The target was a possible adhesin/hemolysin from Eubacteriales, or perhaps a single domain of that protein.

Its sequence: MFESALGYNKSNADVLMKQIYDKLSKSGAIVGKLDQYGQRYTVDMLIEGVNGKVATVRTGWILKTGSNIPELTTIYVK

The starting design, a 67-residue minibinder: GLPFNLKKALLILKAAQEAYKEYGDKEDFTEEGFKQYMLEKYPNDFSEKEAKIYAKSFEIFKEIFEQ

Predicted starting complex, target first:
């Protein structure tokens, strides 16, 4: 998915991760489901591929009940 | 802004990137290895309990990098 959409793979994945790192603080969170396991959030960001394409990447997070530690639950190209 | 601890979220992403660069091509790159990396490099930022929790995200990072 990341390779076909944006050209990221094992050899250049650090470029992808740096963009996610830099953009996470600038992005808004969408509040998701709250249940017995915790409060979920998604953060969407525009990521520039090494292939010249741009796509929206969604990161999913949970803040488990009783924790202040966010856990990454998913990441994918929308 | 994010409604959760941004500093910890960013540190997790940074640690995953660093661990993958150092160990990602090695056969022994594992969930336990990622946990030990966090404890060795960031001993003041993660307790062992926290590192164990974050190491469970190891497979998500591996999927990204092996796509």
């Amino acid at each position: 998915m990341f390779e076909s959409a944006l050209g990221y793979n094992k050899s250049n994945a650090d470029v992808l991760m740096k963009q996610i790192y830099d953009k996470l603080s600038k992005s808004g969170a969408i509040v998701g489901k709250l249940d017995q396991y915790g409060q979920r959030y998604t953060v969407d960001m525009l990521i520039e591929g090494v292939n010249g394409k741009v796509a929206t990447v969604r990161t999913g997070w949970i803040l488990k009940t009783g924790s202040n530690i966010p856990e990454l639950t998913t990441i994918y190209v929308k | 802004g994010l409604p959760f601890n941004l500093k910890k979220a960013l540190l997790i992403l940074k640690a995953a990137q660093e661990a993958y660069k150092e160990y990602g091509d090695k056969e022994d790159f594992t969930e336990e290895g990622f946990k030990q990396y966090m404890l060795e490099k960031y001993p003041n930022d993660f307790s062992e309990k926290e590192a164990k929790i974050y190491a469970k995200s190891f497979e998500i990072f591996k999927e990204i990098f092996e796509q």

The site combined a helical face of the target, including D14, M17, I20, Y21 and L24, with strand residues such as Y41, W61, L72 and I75 and a loop carrying I69 and P70. The binder met it with its opening loop and its first and third helices. All the structures and outcomes here came from a prediction model, not from measurement, and real binding may differ.

Every swap was made in the binder, and the residues it is said to touch are the target's. Each variant was compared with the parent sequence, meaning the best design up to that point.

The first variant carried L10→A and I64→F. L10 had rested on the target's Y21 and L24, and I64 on I75 alone. Binding rose, per the model, and this became the parent sequence. A10 kept both contacts, while F64 spread across F2, L16, M17, I20 and I75. The ring probably filled that hydrophobic patch more fully, though the two swaps were not separated.

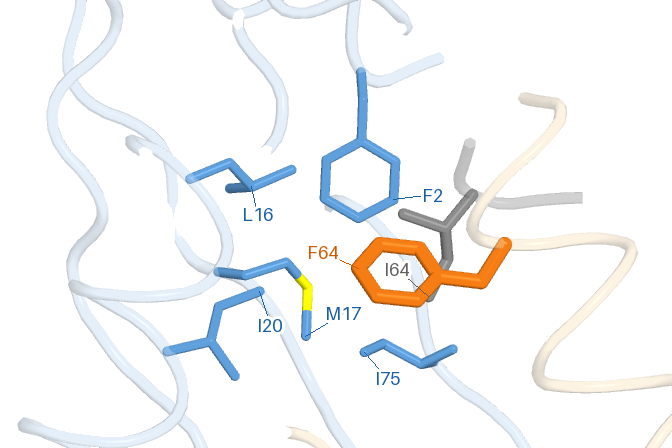
I64→F beside target F2, L16, M17, I20 and I75, with the old side chain gray, the new one orange and the target's residues blue. The close-ups each come from a single predicted structure, whose polar contacts are dashed; the description keeps to bonds found in a majority of the models.

Next came A10→K, Q17→Y and S57→Q. A10 had touched Y21 and L24, Q17 had touched M17 and hydrogen-bonded to D14, and S57 had bonded to the backbone of L72. Honestly, the mutant looked like a large improvement in the prediction, and all three swaps were kept. Y17 lay over A13, D14 and M17, bonding to both the side chain and backbone of D14. Q57 kept the L72 bond and reached E71, while K10 touched only Y21. Covering more surface without giving up hydrogen bonds plausibly helped.

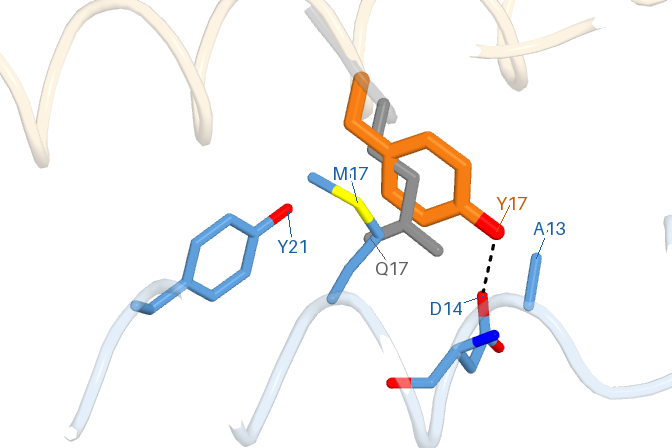
Q17→Y with target A13, D14, M17 and Y21.

Then came A9→V, L13→F, I53→M and Q57→I. A9 and L13 had both leaned on W61, I53 on I69 and E71, and Q57 had supplied the bond to L72. Following these swaps, the target was predicted to be bound far worse than by the parent sequence. F13 reached I20, Y21 and L24, but the binder shifted, and isoleucine at 57 could not make the hydrogen bond. Extra bulk around W61 may have pushed the helix out of place.

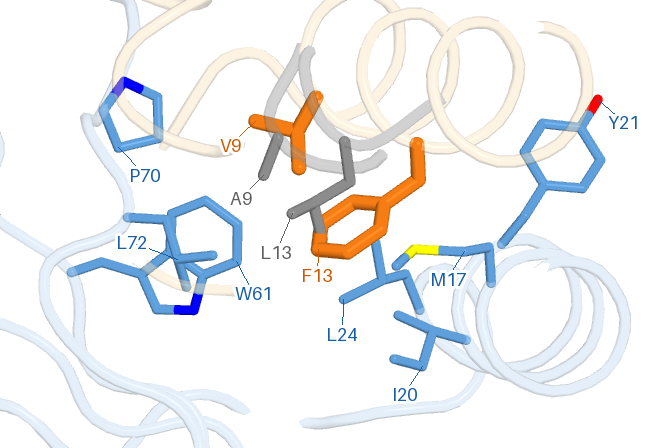
L13→F and A9→V with target I20, Y21, L24, W61 and P70.

Another variant tried N5→F, L6→Y and F65→H. N5 had only grazed P70, L6 had brushed the area around L24 and S25, and F65 had sat on M17. Modelled binding dropped sharply. F5 found Y41, V43, W61 and P70, Y6 bonded to the backbone of S27 and A29, and H65 left M17 for K10 and A13. The binder moved again, so these contacts perhaps came at the expense of the overall fit.

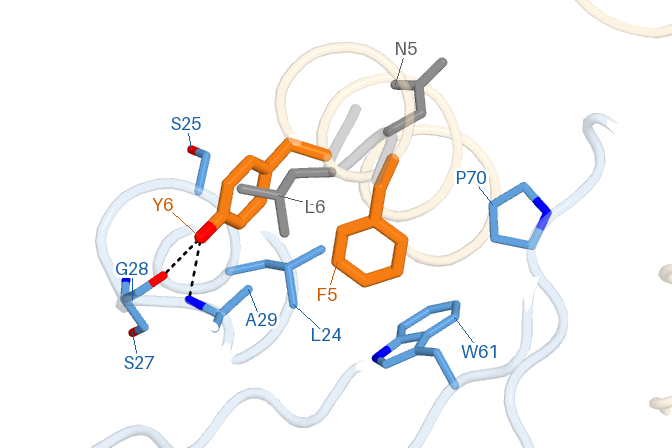
L6→Y and N5→F with target L24, S25, S27, A29, W61 and P70.

K10→A, F29→Y, Y42→F and F64→I came together. K10 had touched Y21, and F64 had covered F2, M17 and I75; the other two had no lasting contact. This mutant looked like a step backward in the model. A10 regained L24, but I64 reached only L72 and I75. Uncovering F2 and M17 was a likely cost, consistent with the first variant.

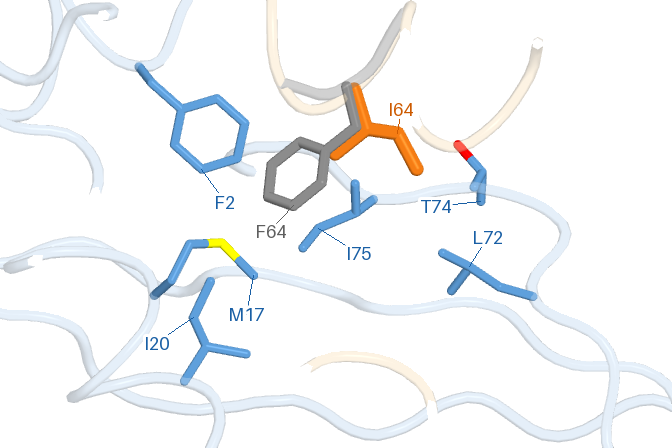
F64→I with target F2, M17, L72 and I75.

The next swaps were K10→R, L13→K and Y54→D. K10 had met Y21, L13 had met W61, and Y54 had lain against I69 and P70, hydrogen-bonding to the P70 backbone. Afterward, the target was expected to be bound far more weakly. The model could not place the binder with confidence, so there were no new contacts to read. Putting charges where leucine and tyrosine had covered nonpolar surface was a plausible cause.

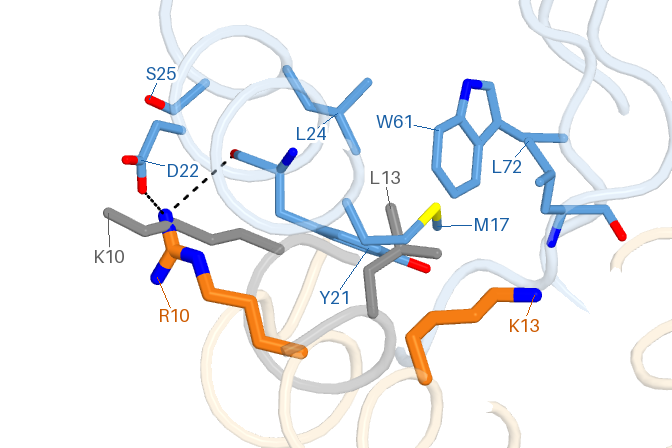
L13→K and K10→R with target M17, Y21, L24 and W61.

P3→Y, I12→V and F58→L were then tried. P3 had skimmed L63, I12 had touched W61, and F58 had no regular partner on the target. Binding went up, according to the model, making this the new parent sequence. Y3 only grazed Y41 and L63, V12 stayed on W61, and the binder's Y17 picked up Y21. Such small changes did not clearly explain the gain.

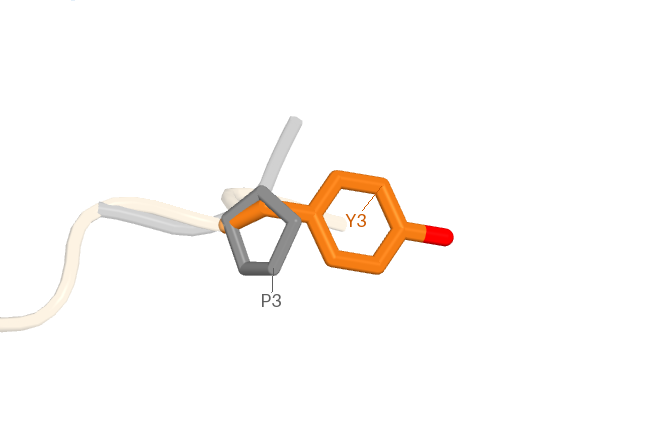
P3→Y, with no target residue near enough to be drawn.

A pair followed, K10→A and I53→A. K10 now lay against Y21 and S25, and I53 against I69 and E71. Frankly, the predicted result was a long step backward. A10 added L24, but A53 lost E71, and the binder's F4, K8 and V12 lost L63, P70 and W61, respectively. Trimming both helices at once might have loosened the fit, though that was only a tentative reading.

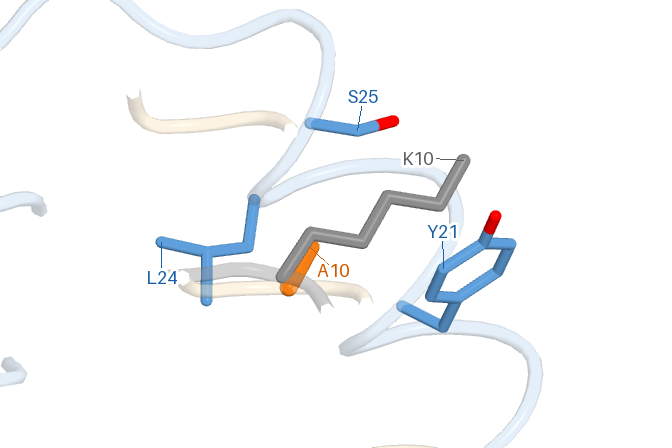
K10→A with target Y21, L24 and S25.

K10→A was also combined with E27→D and E63→K. K10 had touched Y21 and S25, while neither glutamate had a persistent contact. With these swaps, the target was predicted to be bound about as well as before, and the parent sequence stayed. A10 sat on L24 and S25, and the other two remained off the interface. The lysine at 10 therefore seemed dispensable.

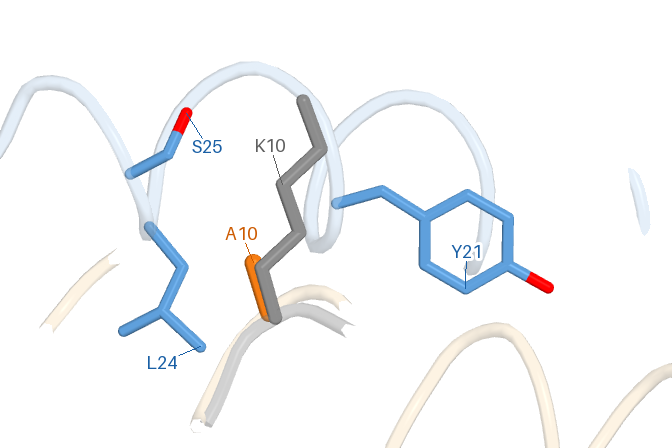
K10→A beside target Y21, L24 and S25.

The next variant tried F4→L, K10→I and L13→E. F4 had nestled among A29, Y41, W61, L63 and P70, with K10 on Y21 and S25 and L13 on W61. Computed binding fell steeply. The binder shifted, L4 held nothing steadily, I10 moved onto the patch around I20 and W61, and E13 ended up by M17 and L72. Losing the ring and putting a carboxylate on greasy surface could both have hurt.

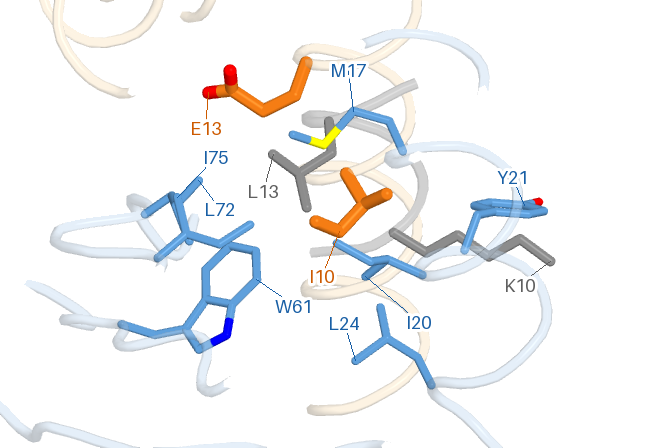
K10→I and L13→E with target M17, I20, Y21, L24, W61 and L72.

Then L2→K joined K10→A and I53→A. L2 had hardly touched Y41; K10 had met Y21 and S25, and I53 had met I69 and E71. Honestly, the model made this one look like a wash, and it was not kept. K2 brushed the target from L63 to S67, A10 added L24, and A53 only skimmed its partners. Since the two alanines alone had fared far worse, L2→K apparently compensated, although its faint contacts did not show how.

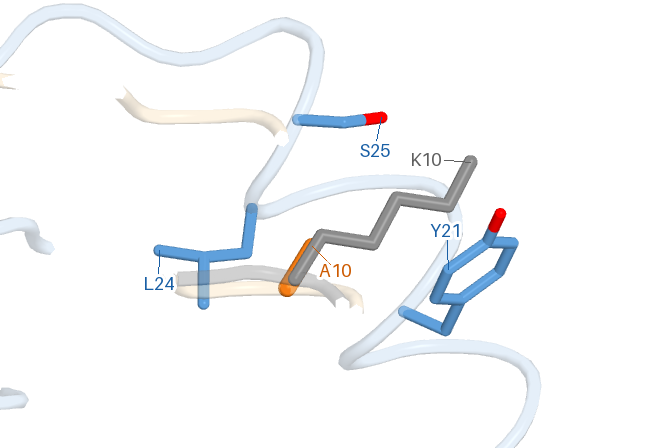
K10→A among target Y21, L24 and S25.

N5→G, K14→E, Y17→L and F65→Y came next. N5 had grazed P70, K14 had rested on Y21, and F65 on M17, while Y17 had spanned A13, D14, M17 and Y21. Following the swaps, predicted binding was far below that of the parent sequence. No reliable placement emerged. Leucine could not hydrogen-bond to D14, and a new glutamate near that acidic residue may have added repulsion.

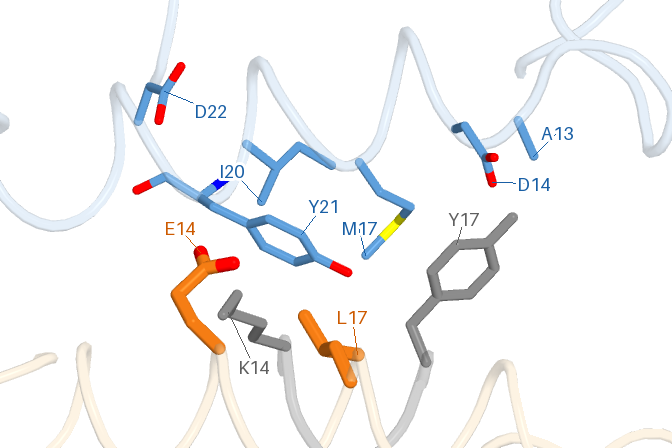
Y17→L and K14→E laid onto the parent's pose, with target A13, D14, M17 and Y21.

E50→S, F64→L and F65→W were tried together. E50 had touched I69, F64 had covered F2, M17 and I75, and F65 had sat on M17. Binding dropped a long way, per the model. S50 let go of I69, although L64 still covered its patch and W65 kept M17. Elsewhere, the binder's Y17 lost its bond to D14, and V12 lost W61. The larger tryptophan may have nudged the binder off its best seating.

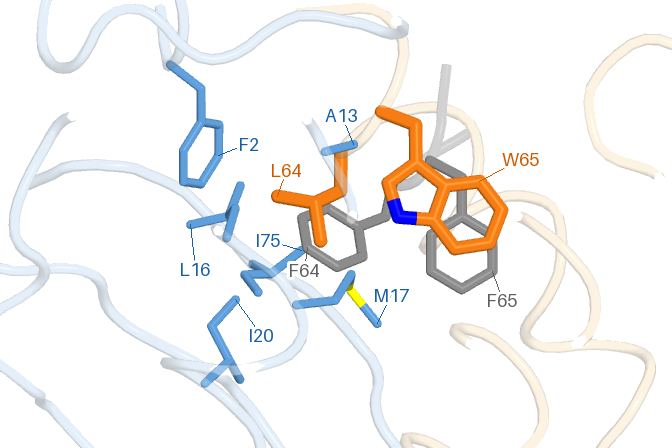
F64→L and F65→W with target F2, L16, M17, I20 and I75.

Another set was K10→N, E50→F and Y54→I. K10 had touched Y21 and S25, E50 had touched I69, and Y54 had gripped I69 and P70. In the prediction, this mutant looked like a major setback. N10 bonded to the backbone of Y21, but F50 and I54 both lost hold of the target. Releasing that loop, including the hydrogen bond to P70, probably outweighed the new bond.

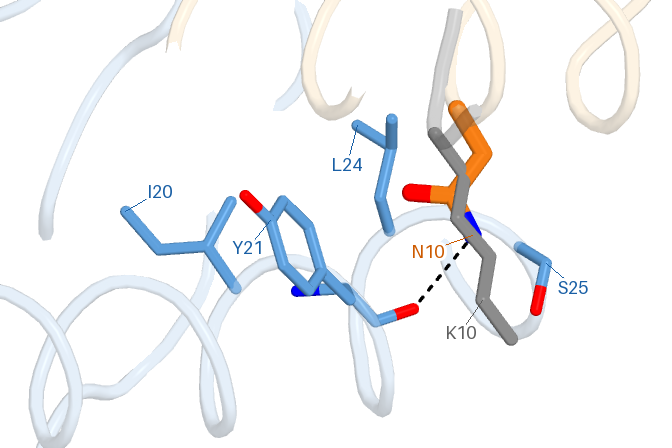
K10→N with target I20, Y21, L24 and S25.

Then came Y17→V, K26→P and F61→Y. Y17 had bonded to D14 and covered its neighbours, K26 had sat near the like charge of the target's K10, and F61 had rested on L72. With these changes, the target was expected to be bound far worse. P26 removed the charge pairing and Y61 stayed on L72, but V17 touched only D14 and M17, with no hydrogen bond. The binder's Y54 also lost its bond to P70. Valine was likely too short and nonpolar to replace tyrosine.

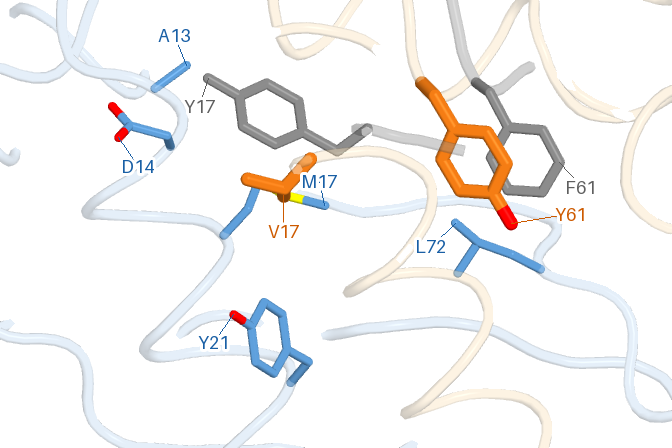
Y17→V and F61→Y with target A13, D14, M17, Y21 and L72.

A further variant tried L2→K, K10→A, E27→D and T30→N. L2 had brushed Y41, K10 had lain on Y21 and S25, and the other two had no steady partners. Modelled binding rose, and all four swaps passed into the parent sequence. K2 still only brushed Y41, A10 touched Y21, L24 and S25, and the binder's K49 gained I69. The contacts explained little, though the gain fitted the earlier hint that lysine at 2 helped.

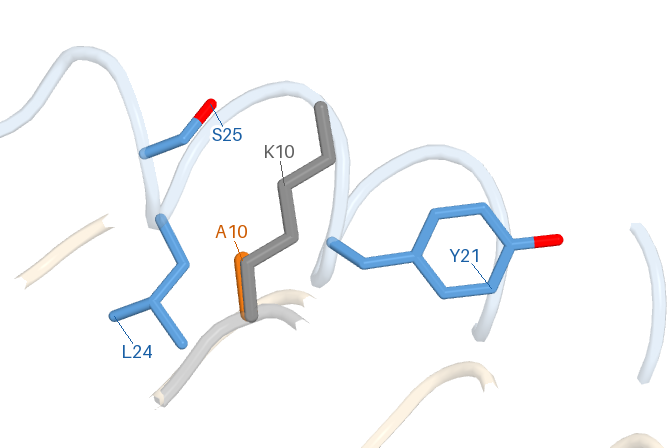
K10→A facing target Y21, L24 and S25.

L6→F, L13→H, Y17→F and F65→W followed. L6 had touched S25 and V43, L13 had touched W61, Y17 had bonded to D14, and F65 had sat on M17. Honestly, the mutant looked like a big step backward in the model. F6 reached into the pocket around Y41 and W61, while the binder's F4 lost A29 and W61. H13 left W61, W65 left M17, and F17, lacking a hydroxyl, lost D14. The new ring at 6 may simply have displaced the one already there.

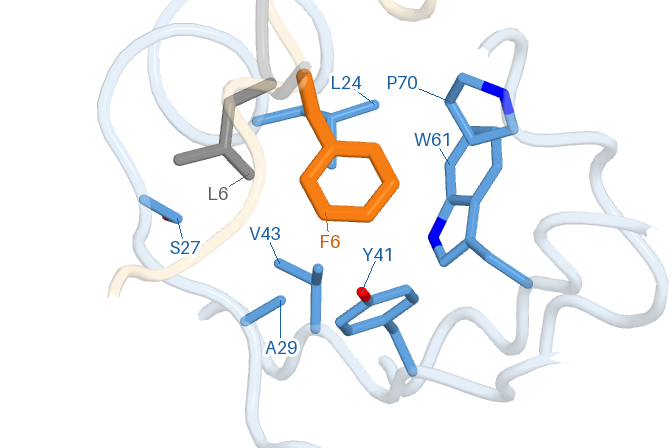
L6→F with target L24, A29, Y41, V43, W61 and P70.

The best design overall was thus the one made with L2→K, K10→A, E27→D and T30→N. It was predicted to bind far better than the start, with a confidently modelled interface.

Its sequence: GKYFNLKKAALVLKAAYEAYKEYGDKDDFNEEGFKQYMLEKYPNDFSEKEAKIYAKQLEIFKEFFEQ

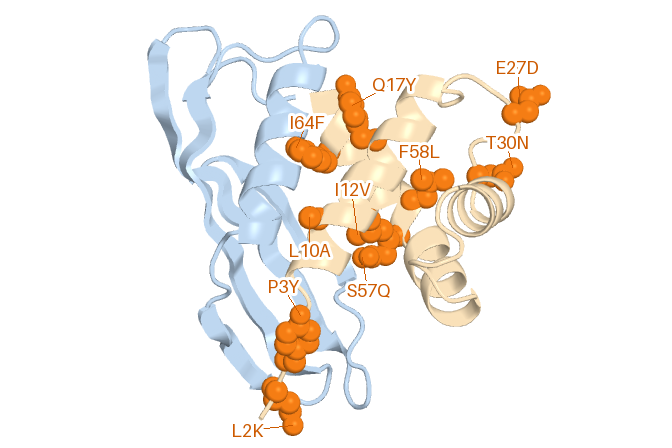
The whole final complex, with the target pale blue, the binder pale orange and side chains that differ from the start as orange spheres.

So what did this target want? Because swaps came in groups, most lessons were inferences. The predictions favored two phenylalanines on the binder: F4 in the pocket around the target's Y41, W61 and P70, and F64 across F2, M17, I20 and I75. Between them, modest nonpolar side chains at 9, 12 and 13 covered W61, and F65 rested on M17.

They also favored side chains that could pack and hydrogen-bond at once: Y17 at the target's D14, Y54 at the P70 backbone and Q57 at the L72 backbone. The binder's K21 formed a salt bridge with D14. Position 10 accepted alanine or lysine, and lysine at 2 seemed helpful for unclear reasons.

The things to avoid, in these predictions, were charges or rings at 13, aromatic bulk at 6, replacing F65, and giving up the hydrogen bonds at 17, 54 or 57. Extra contacts from one side chain counted for little when the rest of the binder lost its seating.